Researcher: The target is a bacterial DUF1292 domain-containing protein: MDEDNIITLNDENGNEVEFEFLDLIPYRQNEYVVLLPIGDSDGQVVILQLKEIDDETEEYVGVENEFVLETVFALFKERNKDFFTFE

The starting antibody Fv, with heavy (HC) and light (LC) chains each numbered sequentially, is: VH: QVQLVQSGAEVKKPGASVKVSCKASGYDFTGYFIHWVRQAPGQGLEWMGYIFALTEDTKYNEKFRGKATMTSDTSASTAYMELSSLRSDDTAVYYCARTGFPLKPFDYWGQGTTVTVSS VL: DIVMTQSPSTLSASVGDRVTITCKASQDIRKYLAWYQQKPGKAPKLLISDVSNLYSGVPSRFSGSGSGTEFTLTISSLQPDDFATYFCQQSRRRRTTFGQGTKLEIK

Backbone model:
């Protein structure tokens, strides 16, 4: 695990959660990040939209559209098929 | 073996357009970002934007929105950048460069394309 | 934009000298910092990624250090091939930015 690829975000309850940054996927004019929770996770990735608020500030927001989630995950799998086992 | 080969130098009049090509070889073009970088005479490097070859999505530096248009042809492993409504201060060398993993630097660069806009 | 400021703008040195170039970022960029060498009429070449990782084929006299907002490139014993312009780059954001460059000249 490369500690330089660790980001910290807040969950829905305001708790800090650390993630490994796995990939960035541009799709339909948005940028999506694929993250893996650090610690006691079941190996499921989290996909968030990366929004630039200004030139120096970014925000990570949830993705509500299931078609977008499925498509971004498929693109992630194709880009990374040599590095991960997918179930 | 990774190589990015750009189209040749261009001399244009103000108001014209120019389209620069960047042909990639030696790797899977669809798995990588192609960035465009400008260097005006005697100046530093300025990022203009990227195209992600797999989805053909683009991101522009706002300074160049409306000036530059980035496209790609995946079947030809080639990225393009078109500059419109050319002015004399668009005179520069334009580079393409690639990255594969987010937050990594540009490991391979094209040789550069000099665009000269003379009044 | 994250502003990258290099110092000095020009550096005169002799073969065999130890030289150091500094790059400051306007905000914390952690380790997402690279160094490039550019010779007149040529594309930049990647020297160092992630602050201190030498790119393949780069001589070991080149080294990098720093974190957060302040970074250095060091050439331990300057060779004739090292006279060039050097740029730092932050890639902490997809809107990447470069330092203005440091021209290394023969004294």
């Amino acid at each position: 695990m490369d500690e330089d690829n660790i980001i910290t975000l807040n969950d829905e309850n305001g708790n800090e959660v650390e993630f490994e940054f796995l990939d960035l996927i541009p799709y339909r004019q948005n940028e999506y990040v694929v993250l893996l929770p650090i610690g006691d996770s079941d190996g499921q990735v989290v996909i968030l939209q990366l929004k630039e608020i200004d030139d120096e500030t970014e925000e990570y927001v949830g993705v509500e559209n299931e078609f977008v989630l499925e498509t971004v995950f498929a693109l992630f799998k194709e880009r990374n098929k040599d590095f991960f086992t997918f179930e | 073996q990774v190589q990015l080969v750009q189209s040749g130098a261009e001399v244009k009049k103000p108001g014209a357009s120019v389209k620069v090509s960047c042909k990639a070889s030696g790797y899977d073009f669809t798995g990588y970002f192609i960035h465009w970088v400008r260097q005006a005479p005697g100046q530093g490097l300025e990022w203009m934007g990227y195209i992600f070859a797999l989805t053909e999505d683009t991101k522009y530096n706002e300074k160049f929105r409306g000036k530059a248009t980035m496209t790609s042809d995946t079947s030809a492993s080639t990225a393009y950048m078109e500059l419109s409504s050319l002015r004399s201060d668009d005179t520069a060398v334009y580079y393409c460069a690639r990255t594969g993993f987010p937050l990594k630097p540009f490991d391979y660069w094209g040789q550069g394309t000099t665009v000269t806009v003379s009044s | 934009d994250i502003v990258m400021t290099q110092s000095p703008s020009t550096l005169s040195a002799s073969v065999g000298d130890r030289v150091t170039i500094t790059c400051k970022a306007s905000q914390d960029i952690r380790k997402y910092l690279a160094w490039y060498q550019q010779k007149p009429g040529k594309a930049p070449k990647l020297l160092i990624s992630d602050v201190s990782n030498l790119y393949s084929g780069v001589p070991s006299r080149f080294s990098g250090s720093g974190s957060g907002t302040e970074f250095t490139l060091t050439i331990s014993s300057l060779q004739p091939d090292d006279f060039a312009t050097y740029f730092c780059q932050q890639s902490r954001r997809r809107r990447t930015t470069f330092g203005q460059g440091t021209k290394l000249e023969i004294k």

Modeller: All structures and binding effects discussed here are predictions, not experimental measurements.

Researcher: What happens with HC Tyr32→Phe and HC Asp57→Tyr?

Modeller: The variant scores far below the starting design, our reference. HC Tyr32 only grazes target Arg79, whereas HC Asp57, in CDR-H2, lies against target Pro26 and Tyr27 and hydrogen-bonds to the Arg28 backbone. A bulky ring may not fit there, but the variant has no reliable pose to confirm that.

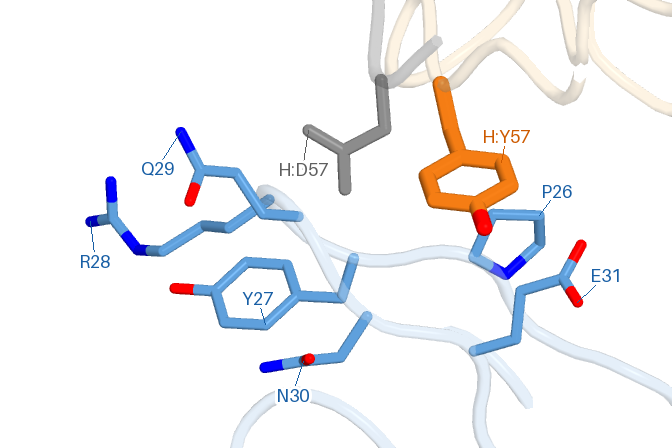
HC Asp57→Tyr beside target Pro26 through Glu31, with the old side chain gray, the new one orange and target residues blue. Dashes in these pictures mark polar contacts in a single prediction; a bond that most other predictions lack is treated as absent in the text.

Researcher: And HC Lys59→Ala with LC Gln27→Arg?

Modeller: This ranks far lower than the reference. HC Lys59 forms salt bridges with target Glu31 and Glu52, while LC Gln27 hardly reaches target Glu56. Lost charge pairing is a plausible cause, though the substitutions are not separated and the new binding geometry is uncertain.

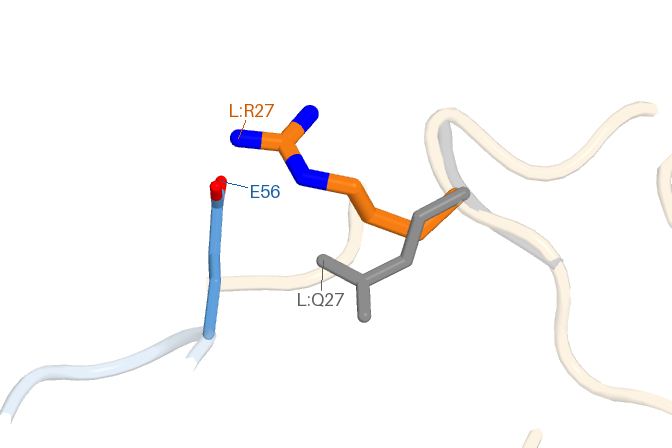
LC Gln27→Arg near target Glu56, with the variant overlaid on the reference pose.

Researcher: What about HC Pro102→Leu, in CDR-H3?

Modeller: It scores below the reference. Proline rests against target Phe21, Asp23 and Leu24; leucine keeps only Leu24. Proline's compact, rigid ring probably shapes the loop to fit this surface.

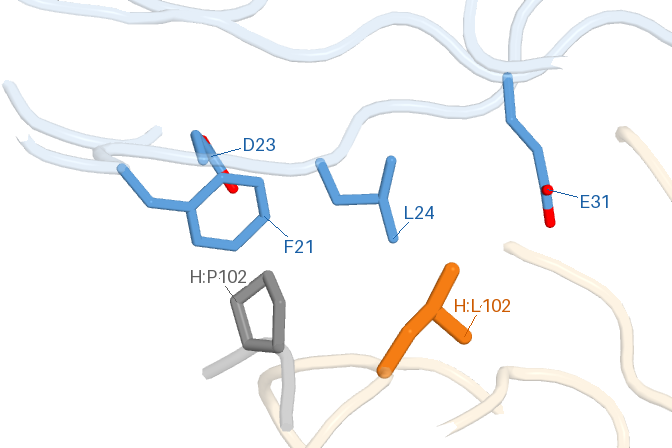
HC Pro102→Leu with target Phe21, Asp23, Leu24 and Glu31.

Researcher: How does HC Gly31→Leu with HC Leu103→Gln fare?

Modeller: It ranks about level, so the reference stays. In CDR-H1, HC Leu31 keeps glycine's backbone hydrogen bond to target Arg79 and adds packing there. HC Gln103 merely brushes target Asn5 and Phe21, giving up leucine's closer contact with Phe21, and LC Arg93 stops packing against target Glu58. Gains and losses may cancel.

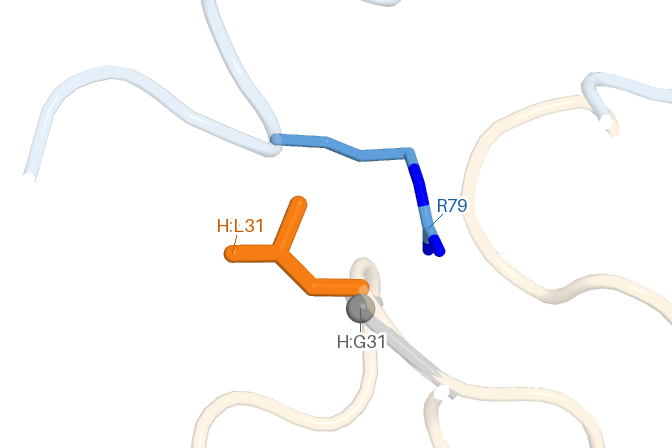
HC Gly31→Leu beside target Arg79.

Researcher: What about HC Thr55→Val with HC Asp57→Thr?

Modeller: The pair scores far below the reference, with no dependable pose. HC Thr55 touches target Leu75 and hydrogen-bonds to the Pro26 backbone, which valine's side chain cannot do. Threonine at HC position 57 may also miss aspartate's bond to the target Arg28 backbone. Either change could be responsible.

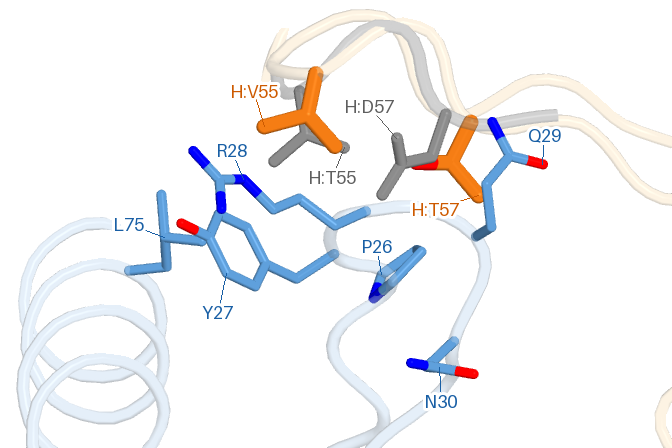
HC Thr55→Val and Asp57→Thr with target Pro26 through Asn30 and Leu75.

Researcher: And HC Asp57→Leu with LC Lys31→Asn?

Modeller: It ranks far lower, and its placement on the target is unresolved. Leucine cannot reproduce aspartate's side-chain hydrogen bond, and asparagine removes a positive charge lying against target Asp4. Suspicion falls on HC position 57, although a second substitution has accompanied each change there so far.

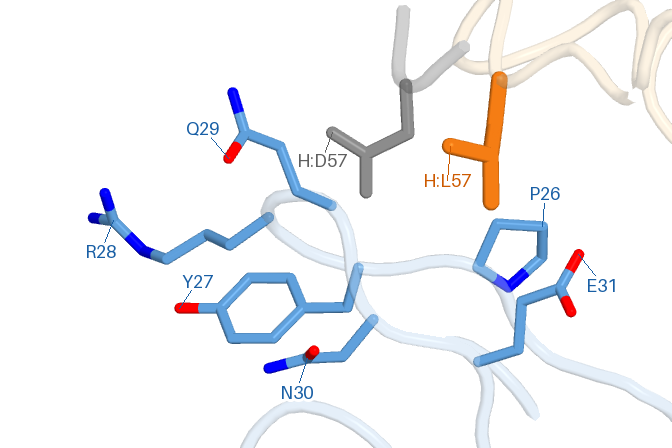
HC Asp57→Leu beside target Pro26 through Glu31.

Researcher: What does HC Asp57→Glu do alone?

Modeller: It scores below the reference. Glutamate keeps the charge and aspartate's contacts, adding packing against target Arg28 and hydrogen bonds to Gln29. The contacts do not explain the drop; perhaps the shorter aspartate fits with less strain.

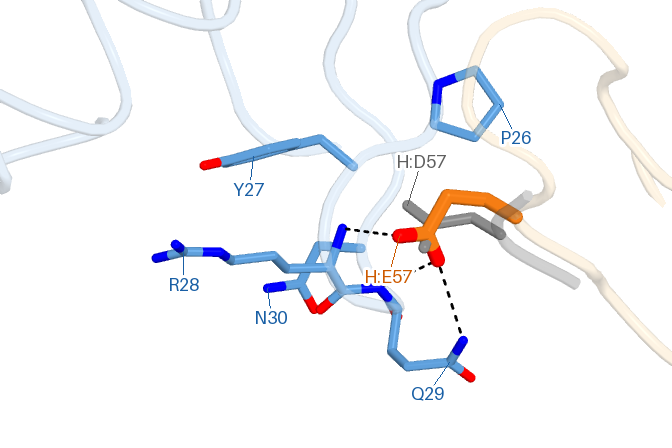
HC Asp57→Glu beside target Pro26 through Asn30.

Researcher: And HC Gly100→Tyr, in CDR-H3?

Modeller: This ranks higher and becomes the reference. Glycine offers only a backbone hydrogen bond to target Arg79. Tyrosine retains it, packs against that arginine and adds a hydrogen bond to its backbone. This fuller hold on the target helix appears to outweigh the lost contact between HC Thr55 and target Leu75.

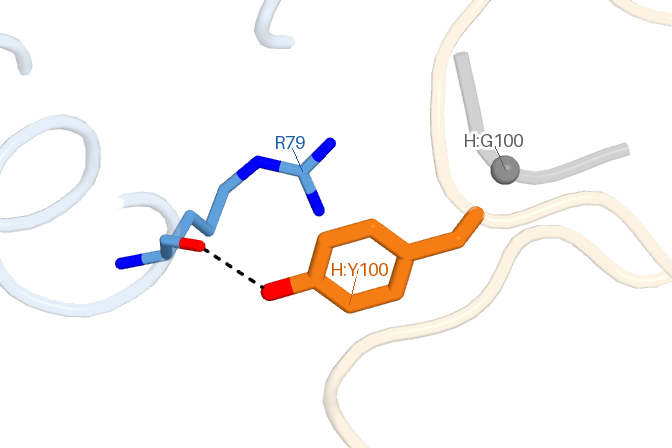
HC Gly100→Tyr beside target Arg79.

Researcher: What comes of HC Leu103→Gln with LC Arg94→Thr?

Modeller: The variant scores above the reference, and both substitutions carry forward. HC Gln103 touches target Phe21, as leucine does. In CDR-L3, LC Arg94 lies against target Leu24, Glu31 and Leu50 and forms salt bridges with Glu31, Glu52 and Glu58; threonine simply touches and hydrogen-bonds to Glu31.

Elsewhere, HC Leu54 meets target Arg79 and HC Thr55 regains target Leu75, although LC Tyr32 loses a hydrogen bond to target Asn5 and LC Asp50 approaches the like-charged target Asp4. The smaller threonine may let the interface settle better, but neither substitution can be credited alone.

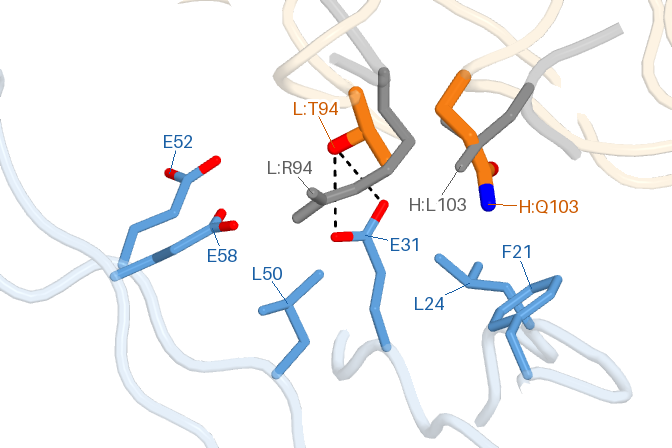
LC Arg94→Thr and HC Leu103→Gln with target Phe21, Leu24, Glu31, Leu50, Glu52 and Glu58.

Researcher: How about HC Gly31→Lys?

Modeller: It roughly ties with the reference and is not kept. Lysine preserves the backbone bond to target Arg79, packs against it and forms a salt bridge with target Asp82, while HC Leu54 loses its Arg79 contact. If exposed to water, such a salt bridge may contribute little.

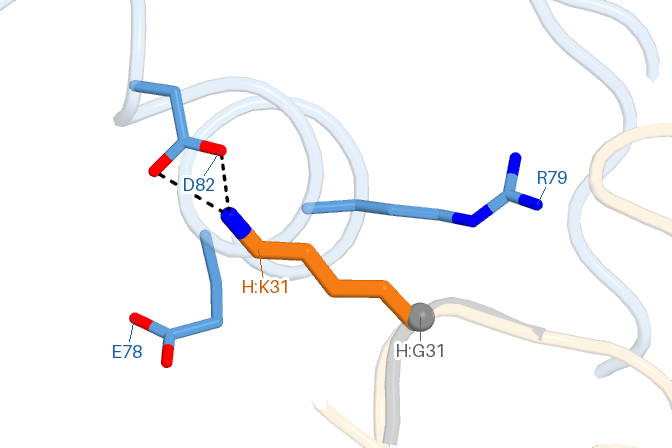
HC Gly31→Lys with target Glu78, Arg79 and Asp82.

Researcher: And LC Arg93→Gly?

Modeller: The ranking is essentially unchanged, and the reference stands. Arginine hydrogen-bonds to the target Glu56 backbone and meets Glu58 through packing and a salt bridge. Glycine makes no lasting contact, though LC Thr94 now reaches target Leu24. The arginine therefore seems dispensable.

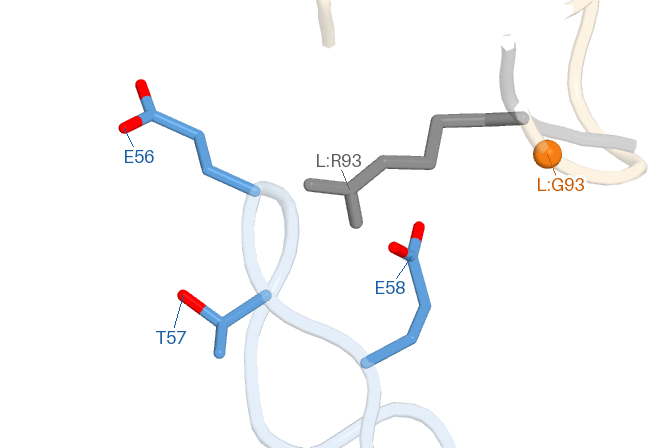
LC Arg93→Gly near target Glu56, Thr57 and Glu58.

Researcher: What about HC Tyr50→Leu with HC Phe101→Trp?

Modeller: That scores far below the reference and yields no trustworthy pose. HC Tyr50 sits against target Pro26 and hydrogen-bonds to Glu31; HC Phe101 contacts target Phe21 and Asp23. Losing the tyrosine's ring and hydroxyl, crowding by tryptophan, or both could account for it.

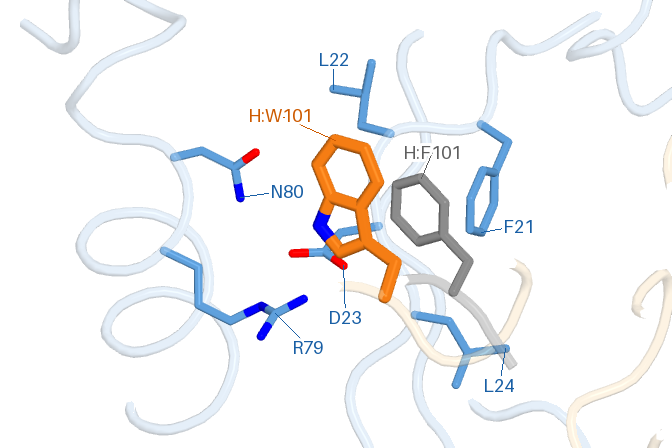
HC Phe101→Trp with target Phe21 through Leu24, Arg79 and Asn80.

Researcher: And HC Phe33→Tyr with LC Arg93→Lys?

Modeller: This ranks lower. Either ring at HC position 33 touches target Pro26. LC Lys93 trades arginine's contacts with target Glu56 and Glu58 for a hydrogen bond to the Asp55 backbone. Meanwhile, HC Tyr50 loses target Pro26 and Glu31, and HC Lys59 stops packing against Glu31. Since LC position 93 tolerates glycine, the added hydroxyl may be disturbing its neighbours, but that is not isolated.

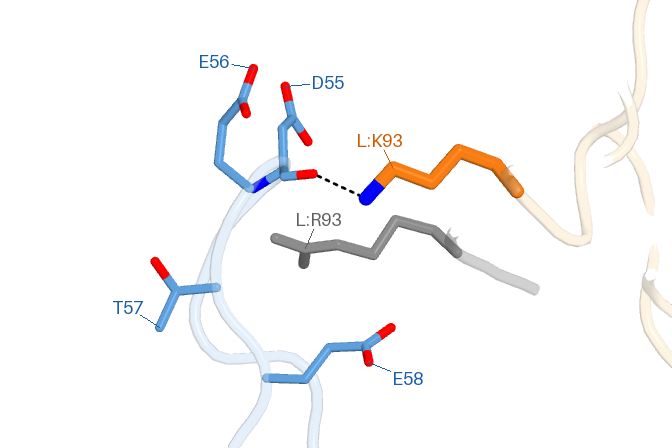
LC Arg93→Lys near target Asp55 through Glu58.

Researcher: How does HC Gly31→Phe with HC Phe106→Met do?

Modeller: It scores above the reference and replaces it. HC Phe31 keeps the backbone bond to target Arg79 and adds packing against Glu78 and Arg79. HC Asp57 gains a bond to the target Tyr27 backbone, while HC Leu54 loses target Arg79. Neither residue at HC position 106 contacts the target consistently. The new ring is the more visible explanation, but methionine could act indirectly through CDR-H3.

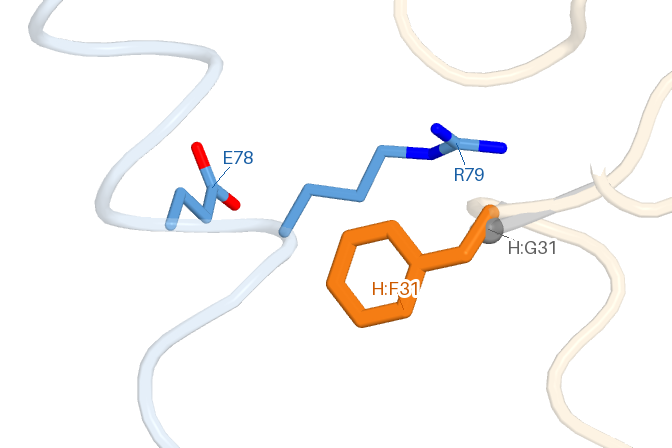
HC Gly31→Phe beside target Glu78 and Arg79.

Researcher: What about HC Phe31→Trp with HC Tyr100→Asp?

Modeller: The variant ranks lower. Tryptophan preserves phenylalanine's contacts, but HC Asp100 keeps only its own backbone bond to target Arg79, with no salt bridge despite the opposite charges. HC Phe101 gains contact with that arginine as HC Phe52 loses it, and HC Leu54 and Thr55 leave target Leu75. Removing the tyrosine is the likelier cause, though tryptophan may contribute.

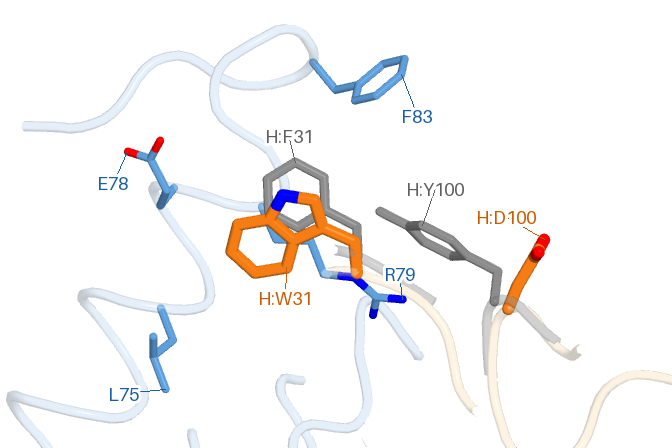
HC Phe31→Trp and Tyr100→Asp with target Leu75, Glu78, Arg79 and Phe83.

Researcher: And HC Phe101→Leu with LC Arg30→Ser?

Modeller: It scores on a par with the reference and is not adopted. HC Leu101 retains target Phe21 and Asp23 and adds Leu24. LC Ser30 loses arginine's bond to the target Ile6 backbone. HC Asp57 also loses its bond to target Tyr27, while LC Asp50 is no longer close to the like-charged target Asp4. These effects may balance.

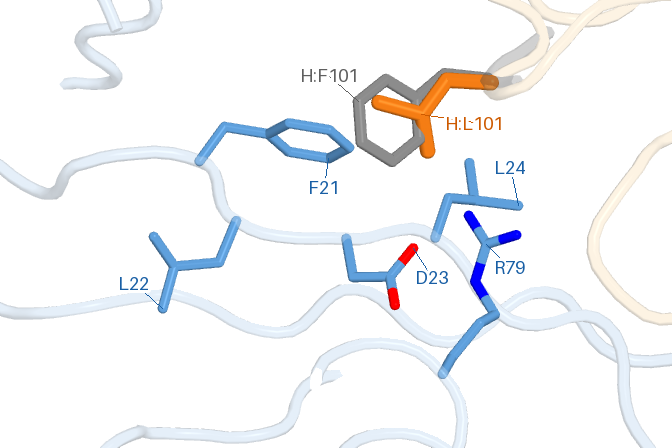
HC Phe101→Leu with target Phe21 through Leu24 and Arg79.

Researcher: Which design ranks highest overall?

Modeller: The one combining HC Gly31→Phe, Gly100→Tyr, Leu103→Gln and Phe106→Met with LC Arg94→Thr. It ranks far higher than the start and has a confidently predicted interface. Its sequence is: VH: QVQLVQSGAEVKKPGASVKVSCKASGYDFTFYFIHWVRQAPGQGLEWMGYIFALTEDTKYNEKFRGKATMTSDTSASTAYMELSSLRSDDTAVYYCARTYFPQKPMDYWGQGTTVTVSS VL: DIVMTQSPSTLSASVGDRVTITCKASQDIRKYLAWYQQKPGKAPKLLISDVSNLYSGVPSRFSGSGSGTEFTLTISSLQPDDFATYFCQQSRRTRTTFGQGTKLEIK

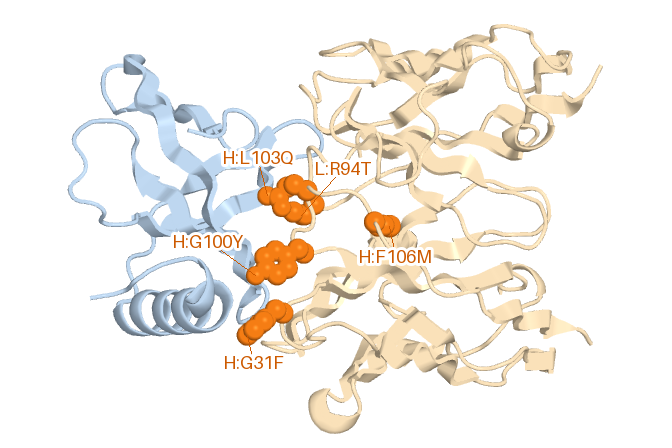
The whole final complex, with the target pale blue, the binder pale orange and side chains that differ from the start as orange spheres.

Researcher: What does this target want from a binder?

Modeller: The predictions favor aromatic packing on the target helix around Glu78 and Arg79, from HC Tyr100 and probably HC Phe31. Along target Pro26 to Glu31, they favor keeping the rings of HC Phe33, Tyr50 and Phe52, short hydrogen-bonding side chains at HC Thr55 and Asp57, and the positive HC Lys59 facing target Glu31 and Glu52. Much of that evidence comes from paired substitutions. Near target Phe21 to Leu24, they favor HC Pro102 beside a hydrophobic phenylalanine or leucine at HC position 101. A small polar LC Thr94 does well alongside HC Gln103.

They argue against replacing HC Asp57, even with glutamate, swapping HC Pro102 for leucine, or stripping polar groups from CDR-H2. Nor do they reward salt bridges for their own sake on this acidic target: adding one at HC position 31 or removing one at LC position 93 leaves predicted binding about the same.